Editing a helical minibinder against a ferredoxin subunit

A tyrosine on a short strand, with acidic side chains around it, is the landmark of this site on the ferredoxin subunit of a non-heme iron oxygenase from Pseudomonadota. Nearby loops present leucine, proline and histidine. All structures and binding effects described here are inferred by computation, and none has been observed experimentally.

Target sequence: MDNLISLCAEADVPSDAGLRVDLPGRPSLAVFRLDDTFHVIDDTCTHGLASLCDGYVEDGTVECPLHAGKFCIKTGAAIDGPVDTPVQVYPSQVVSGRICISNESLRTTE

Starting binder: SEAERRRRLLRRLRWFDRQLRLERERFEAAMRKYAGDGEMRRESRERYLENRRILEAGAREVERKLAQ

The two are predicted to dock like this:
Amino acid sequence: MDNLISLCAEADVPSDAGLRVDLPGRPSLAVFRLDDTFHVIDDTCTHGLASLCDGYVEDGTVECPLHAGKFCIKTGAAIDGPVDTPVQVYPSQVVSGRICISNESLRTTE
Amino acid sequence: SEAERRRRLLRRLRWFDRQLRLERERFEAAMRKYAGDGEMRRESRERYLENRRILEAGAREVERKLAQ
């Protein structure tokens, strides 16, 4: 990972919801805390316009606020419902208390 | 355990209450944003009413489970 993009402070990520991170010129990301690990996925539910950072978080999954979509936070896999399209996951690391992802990860989403 | 089950259900009910507040706020903001745009106001109202119906039904189901 040659170039890292800092998304947010790890201290700002809640334990029962996601933290929305807006980046210029692209759709938002959602950062989730699972115990002592952090996970970054696309914020937009593949079923529609709902924001996953506002979703119901339980047992390593996030459920879209308006039902229909539940996703594994670690893998992005769609778990239930009629839609089987996963959300993109962005491998992350903690650098000096900040959650970072590689620029390469952002290029592969499109 | 029964206590853990109840705590999870109460947590989910509080989550539904928060979602209902957020939907109302989004609707009110949409009414201000689309002043003078009848089509967008109508669409925003229909979306809000449908979303509210879905969230209220979910909350009622959790309430039924808590009453068991």

The 68-residue binder lays its first helix across target Tyr56 and the surrounding acids, while its second helix meets target Leu66 and His67. Every edit is to the binder, and each design is built on and compared with the current lead, initially the starting sequence.

Design 1. R12E replaces a first-helix arginine that lies against target Tyr56 and forms a salt bridge with Glu63. Predicted target engagement is reduced relative to the current lead. No reliable bound arrangement emerges, plausibly because the edit sets one carboxylate opposite another.

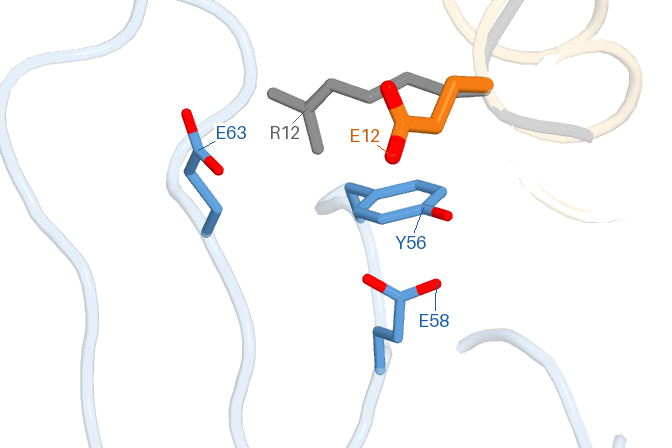
R12E overlaid on the lead's pose near target Tyr56, Glu58 and Glu63, with the old side chain gray, the new one orange and target residues blue. The close-ups each come from a single predicted structure, whose polar contacts are dashed; some don't hold up in repeat predictions, and the text doesn't count them.

Design 2. R8K alters a first-helix arginine that rests on target Glu58 and pairs with both Glu58 and Asp59. Modelled binding holds steady, and the edit is not adopted. Lysine keeps only the Asp59 salt bridge, which suggests that positive charge matters more here than arginine's full set of contacts.

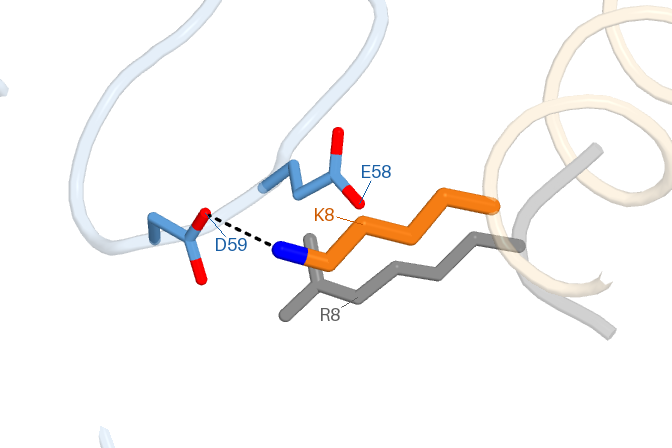
R8K beside target Glu58 and Asp59.

Design 3. R11Y+R12A changes Arg12 together with its neighbor. Binder Arg11 lies against target Tyr56, hydrogen-bonds to it and to the Val57 backbone, and pairs with Glu58. With these edits introduced, the computed affinity falls. The binder has no dependable placement, perhaps because two positive charges have left an acidic surface, although their separate effects are unknown.

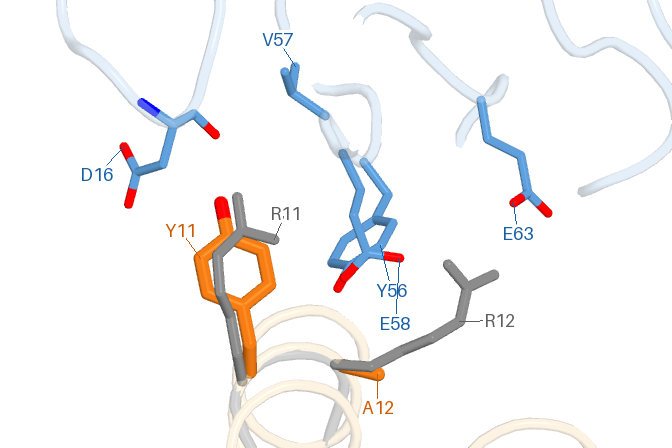
R11Y+R12A overlaid on the lead's pose near target Tyr56, Val57, Glu58 and Glu63.

Design 4. R8E+R11Y replaces both of the binder arginines that pair with target Glu58. Engagement is predicted to be weaker than in the current lead. The pose is uncertain, and a likely cause is that Glu58 loses these partners while gaining an acidic neighbor.

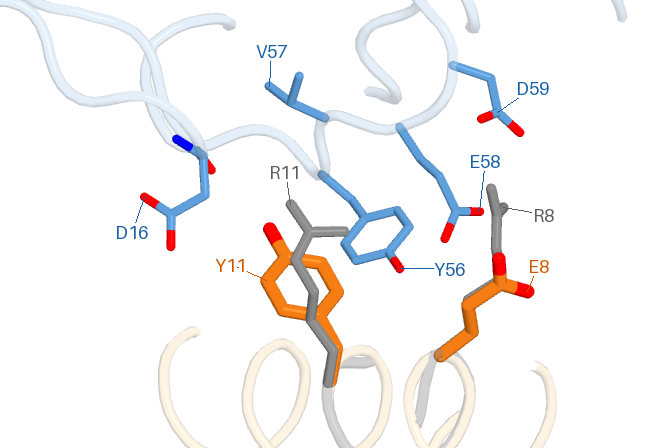
R8E+R11Y overlaid on the lead's pose near target Tyr56, Glu58 and Asp59.

Design 5. R12L+L55M edits the arginine contacting target Tyr56 and Glu63, along with a second-helix leucine that touches target Leu66. Predicted binding deteriorates. No convincing complex forms. Leucine might cover a tyrosine ring but cannot pair with Glu63, a reading consistent with design 1, though the methionine may also contribute.

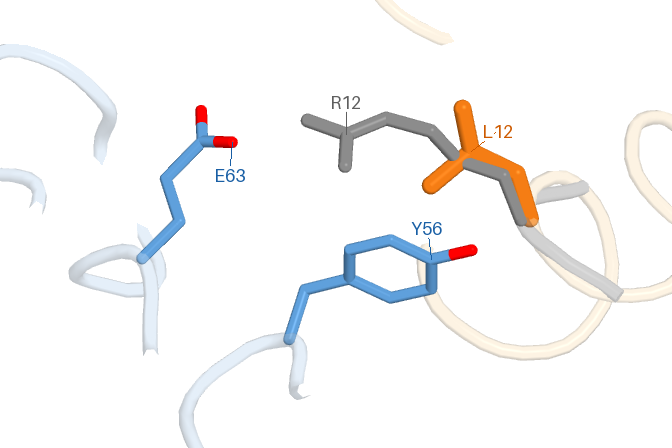
R12L overlaid on the lead's pose near target Tyr56 and Glu63.

Design 6. R11L+Q19R replaces Arg11, the partner of target Tyr56, Val57 and Glu58, and a first-helix glutamine that only grazes target Asp54 and Pro65. The expected affinity drops. The binding geometry is unresolved. Because net charge is unchanged, the location of the charge may matter, or arginine may simply fit poorly at position 19.

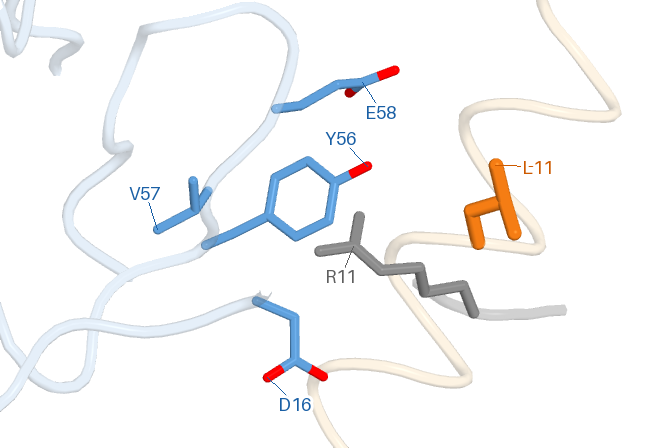
R11L near target Asp16, Tyr56, Val57 and Glu58.

Design 7. R8E+R18S reverses the charge facing target Glu58 and Asp59 and shortens a first-helix arginine in marginal contact with target Asp54. Modelled engagement is lower than that of the current lead. No trustworthy pose is found. Repulsion at position 8 is the more natural explanation, but the reversal is never tested alone.

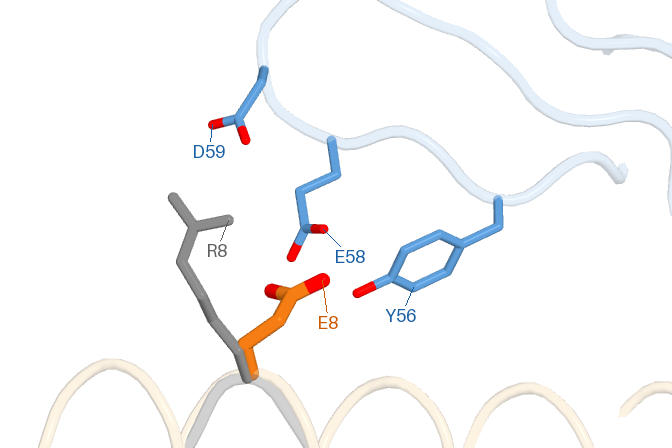
R8E overlaid on the lead's pose near target Tyr56, Glu58 and Asp59.

Design 8. R11K exchanges the arginine that engages target Tyr56, the Val57 backbone and Glu58 for lysine. Predicted binding improves greatly, and this design becomes the current lead. Lysine retains the Tyr56 packing, the backbone hydrogen bond and the salt bridge, giving up only the hydrogen bond to Tyr56. Its compact charged tip may fit better, but the contacts do not explain so large a gain.

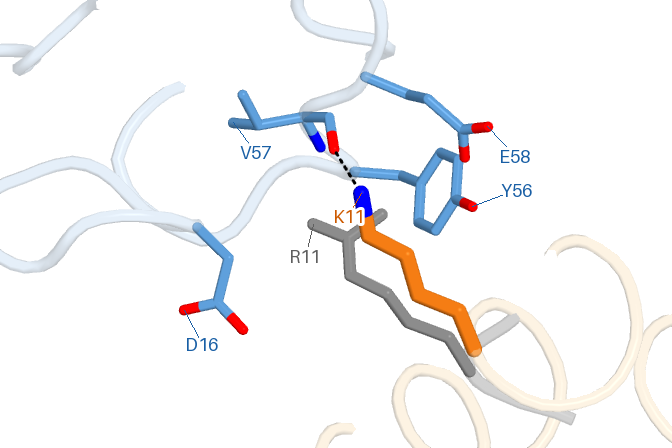
R11K near target Asp16, Tyr56, Val57 and Glu58.

Design 9. E23V+N51F changes a first-helix glutamate with no stable target contact and a second-helix asparagine that rests on target Leu66. With the pair introduced, computed affinity declines, so the lead stands. Val23 finds no partner, Phe51 touches only Leu66, and binder Lys11 loses its salt bridge to target Glu58. The added hydrophobic surface seems to earn nothing to offset that loss.

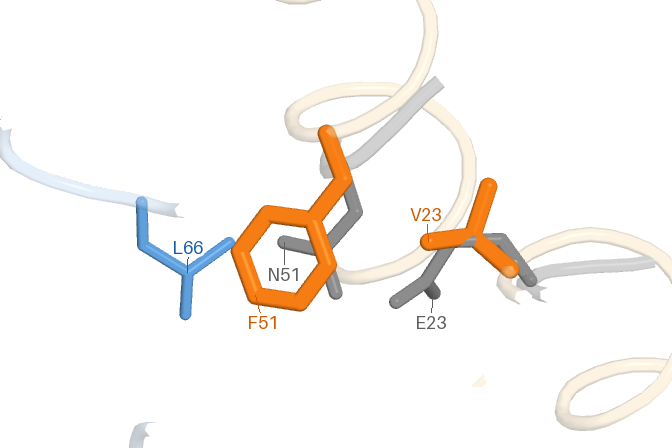
E23V+N51F, with target Leu66.

Design 10. F27Y adds a hydroxyl to a first-helix phenylalanine that makes no lasting contact with the target. Predicted engagement is comparable to that of the current lead, which is retained. The tyrosine also stays clear of the target, presumably leaving the interface little affected.

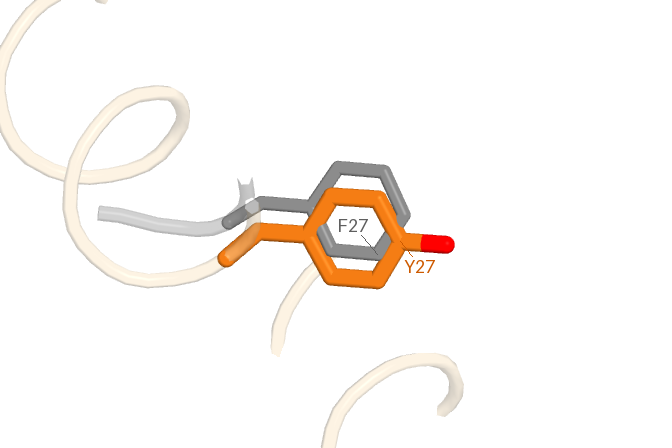
F27Y, with no target residue near enough to be drawn.

Design 11. Q19L+S44Y replaces Gln19, which in the current lead hydrogen-bonds to the backbone of target Asp54, and a second-helix serine without a steady partner. Modelled binding improves, and both edits are carried forward. Leu19 merely brushes Asp54 and Pro65, Tyr44 makes no consistent contact, and binder Glu4 now approaches the like-charged target Glu58. These contacts do not account for the gain; leucine's preference for helices is one possible contribution.

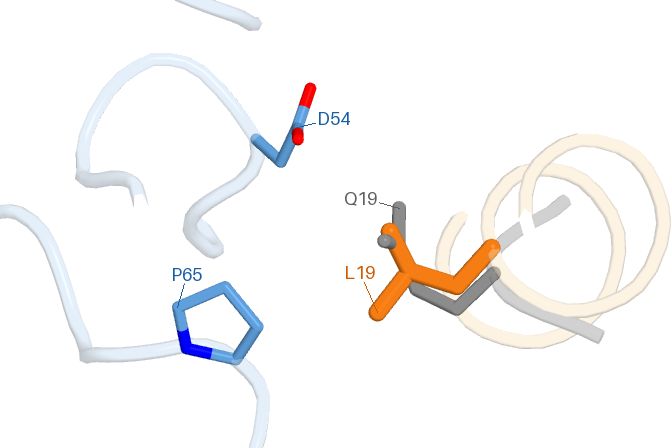
Q19L beside target Asp54 and Pro65.

Design 12. R12G+R26V removes two first-helix arginines, the first contacting target Tyr56 and Glu63 and the second paired with target Asp54. The expected affinity falls sharply. No credible pose remains. Losing salt bridges at two separate points probably weakens the helix's hold, and glycine may also destabilize the helix itself.

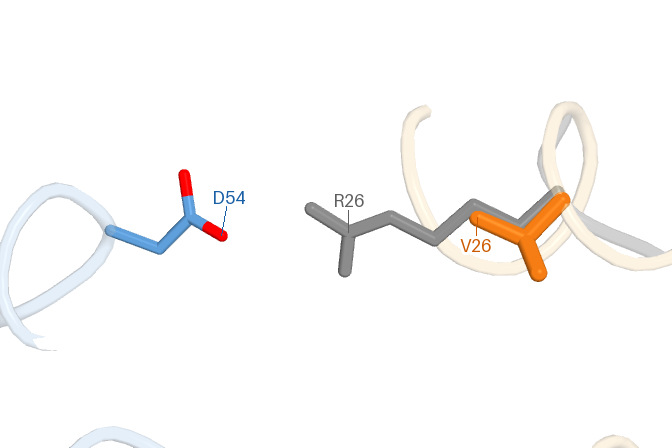
R26V overlaid on the lead's pose near target Asp54.

Design 13. I54A trims a second-helix isoleucine that now makes only glancing contact with target Leu66. Computed engagement is reduced relative to the current lead. Alanine has no regular contact with the target. So light a contact hardly explains the decline, and the isoleucine may also support the binder's own packing.

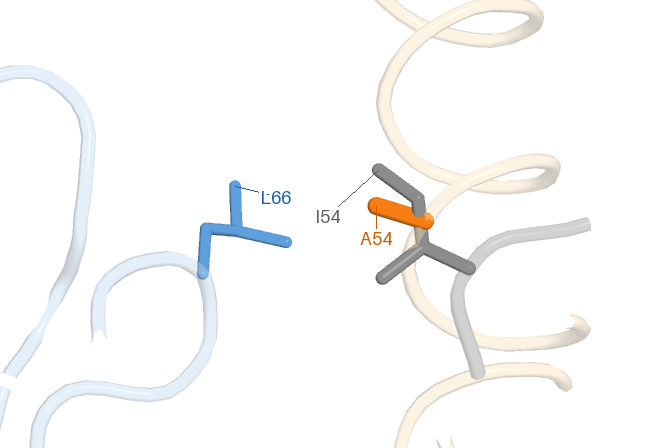
I54A near target Leu66.

Design 14. K11H+W15T alters two first-helix residues. Lys11 here pairs with target Asp16 and Glu58 and keeps its Tyr56 and Val57 contacts, while Trp15 covers target Gly55, Tyr56 and Pro65 and hydrogen-bonds to the Asp54 and Gly55 backbone. Predicted binding deteriorates severely. The complex cannot be placed with confidence, probably because histidine is mostly uncharged and threonine is too small to replace the indole; the two effects cannot be separated.

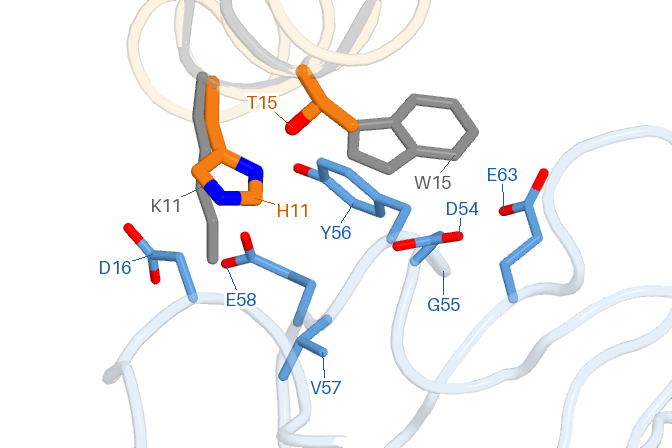
K11H+W15T overlaid on the lead's pose near target Asp16, Asp54, Gly55, Tyr56 and Glu58.

Design 15. E23V+N51F returns, now in a binder carrying Leu19 and Tyr44. As before, Glu23 has no stable partner and Asn51 rests on target Leu66. This time the modelled affinity rises, and the design becomes the current lead. Val23 meets target Leu49, and Phe51 spans Leu49, Ala50, Pro65 and Leu66. Binder Leu19 settles against Asp54, and binder Arg26 lies on Leu49 and hydrogen-bonds to its backbone, although binder Leu55 leaves Leu66. The contrast with design 9 suggests that the intervening edits allow a hydrophobic cluster to close around Leu49.

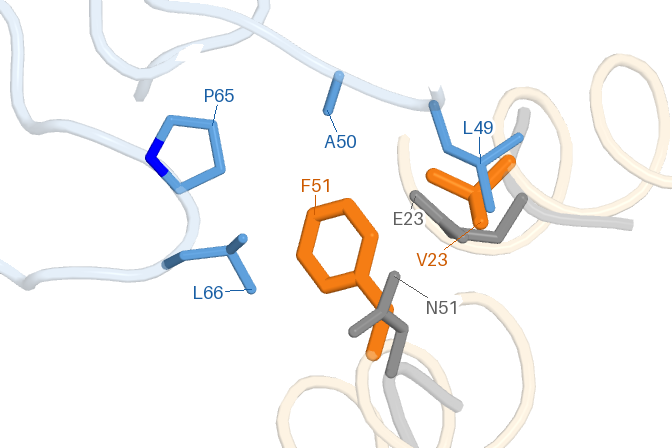
E23V+N51F near target Leu49, Ala50, Pro65 and Leu66.

Design 16. L19Y+R47L replaces the leucine lying on target Asp54 and Pro65 and a second-helix arginine that leans on target His47. Predicted engagement is far below that of the current lead. Tyr19 keeps the same partners, Leu47 touches Leu49 instead of His47, and binder Leu22 reaches Asp54, but binder Val23 and Arg26 lose their hold on Leu49. Either the bulkier ring or the new leucine could be disturbing the cluster.

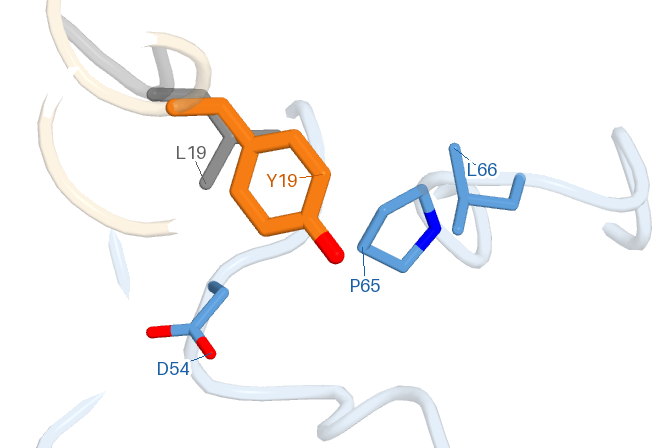
L19Y near target Asp54, Pro65 and Leu66.

The best design overall is design 15, which carries R11K+Q19L+E23V+S44Y+N51F. It has a confidently modelled interface and is predicted to bind far better than the starting sequence.

Final binder: SEAERRRRLLKRLRWFDRLLRLVRERFEAAMRKYAGDGEMRREYRERYLEFRRILEAGAREVERKLAQ

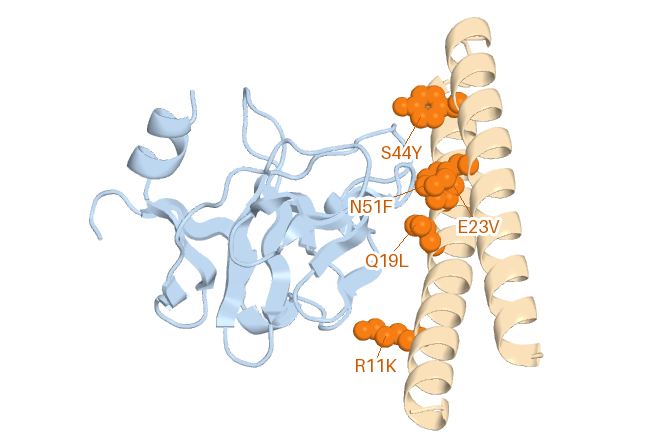
The final complex, with the target pale blue, the binder pale orange and side chains that differ from the start shown as orange spheres.

The predictions favor a binder that brings positive charge to the acids around target Tyr56. Binder Arg7 and Arg8 meet Glu58, with Arg8 also reaching Asp59, and lysine is tolerated at position 8. Position 11 prefers lysine to arginine against Tyr56, Val57 and Glu58, while Arg12 pairs with Glu63 and Arg26 with Asp54. Trp15 supplies a broad ring over Gly55, Tyr56 and Pro65, together with backbone hydrogen bonds.

On the neighboring loops, the predictions favor hydrophobic side chains that work together: binder Leu19 by target Pro65, Val23, Tyr44 and Tyr48 on Leu49, and Phe51 reaching from Leu49 to Leu66, with Arg47 against His47. They disfavor glutamate at position 12, alanine at 54, and Val23 with Phe51 in a binder lacking the Leu19 and Tyr44 pair. On the evidence of combined edits, it also seems best to avoid removing the positive charge at positions 8, 11, 12 or 26, shrinking Trp15, or combining tyrosine at 19 with leucine at 47.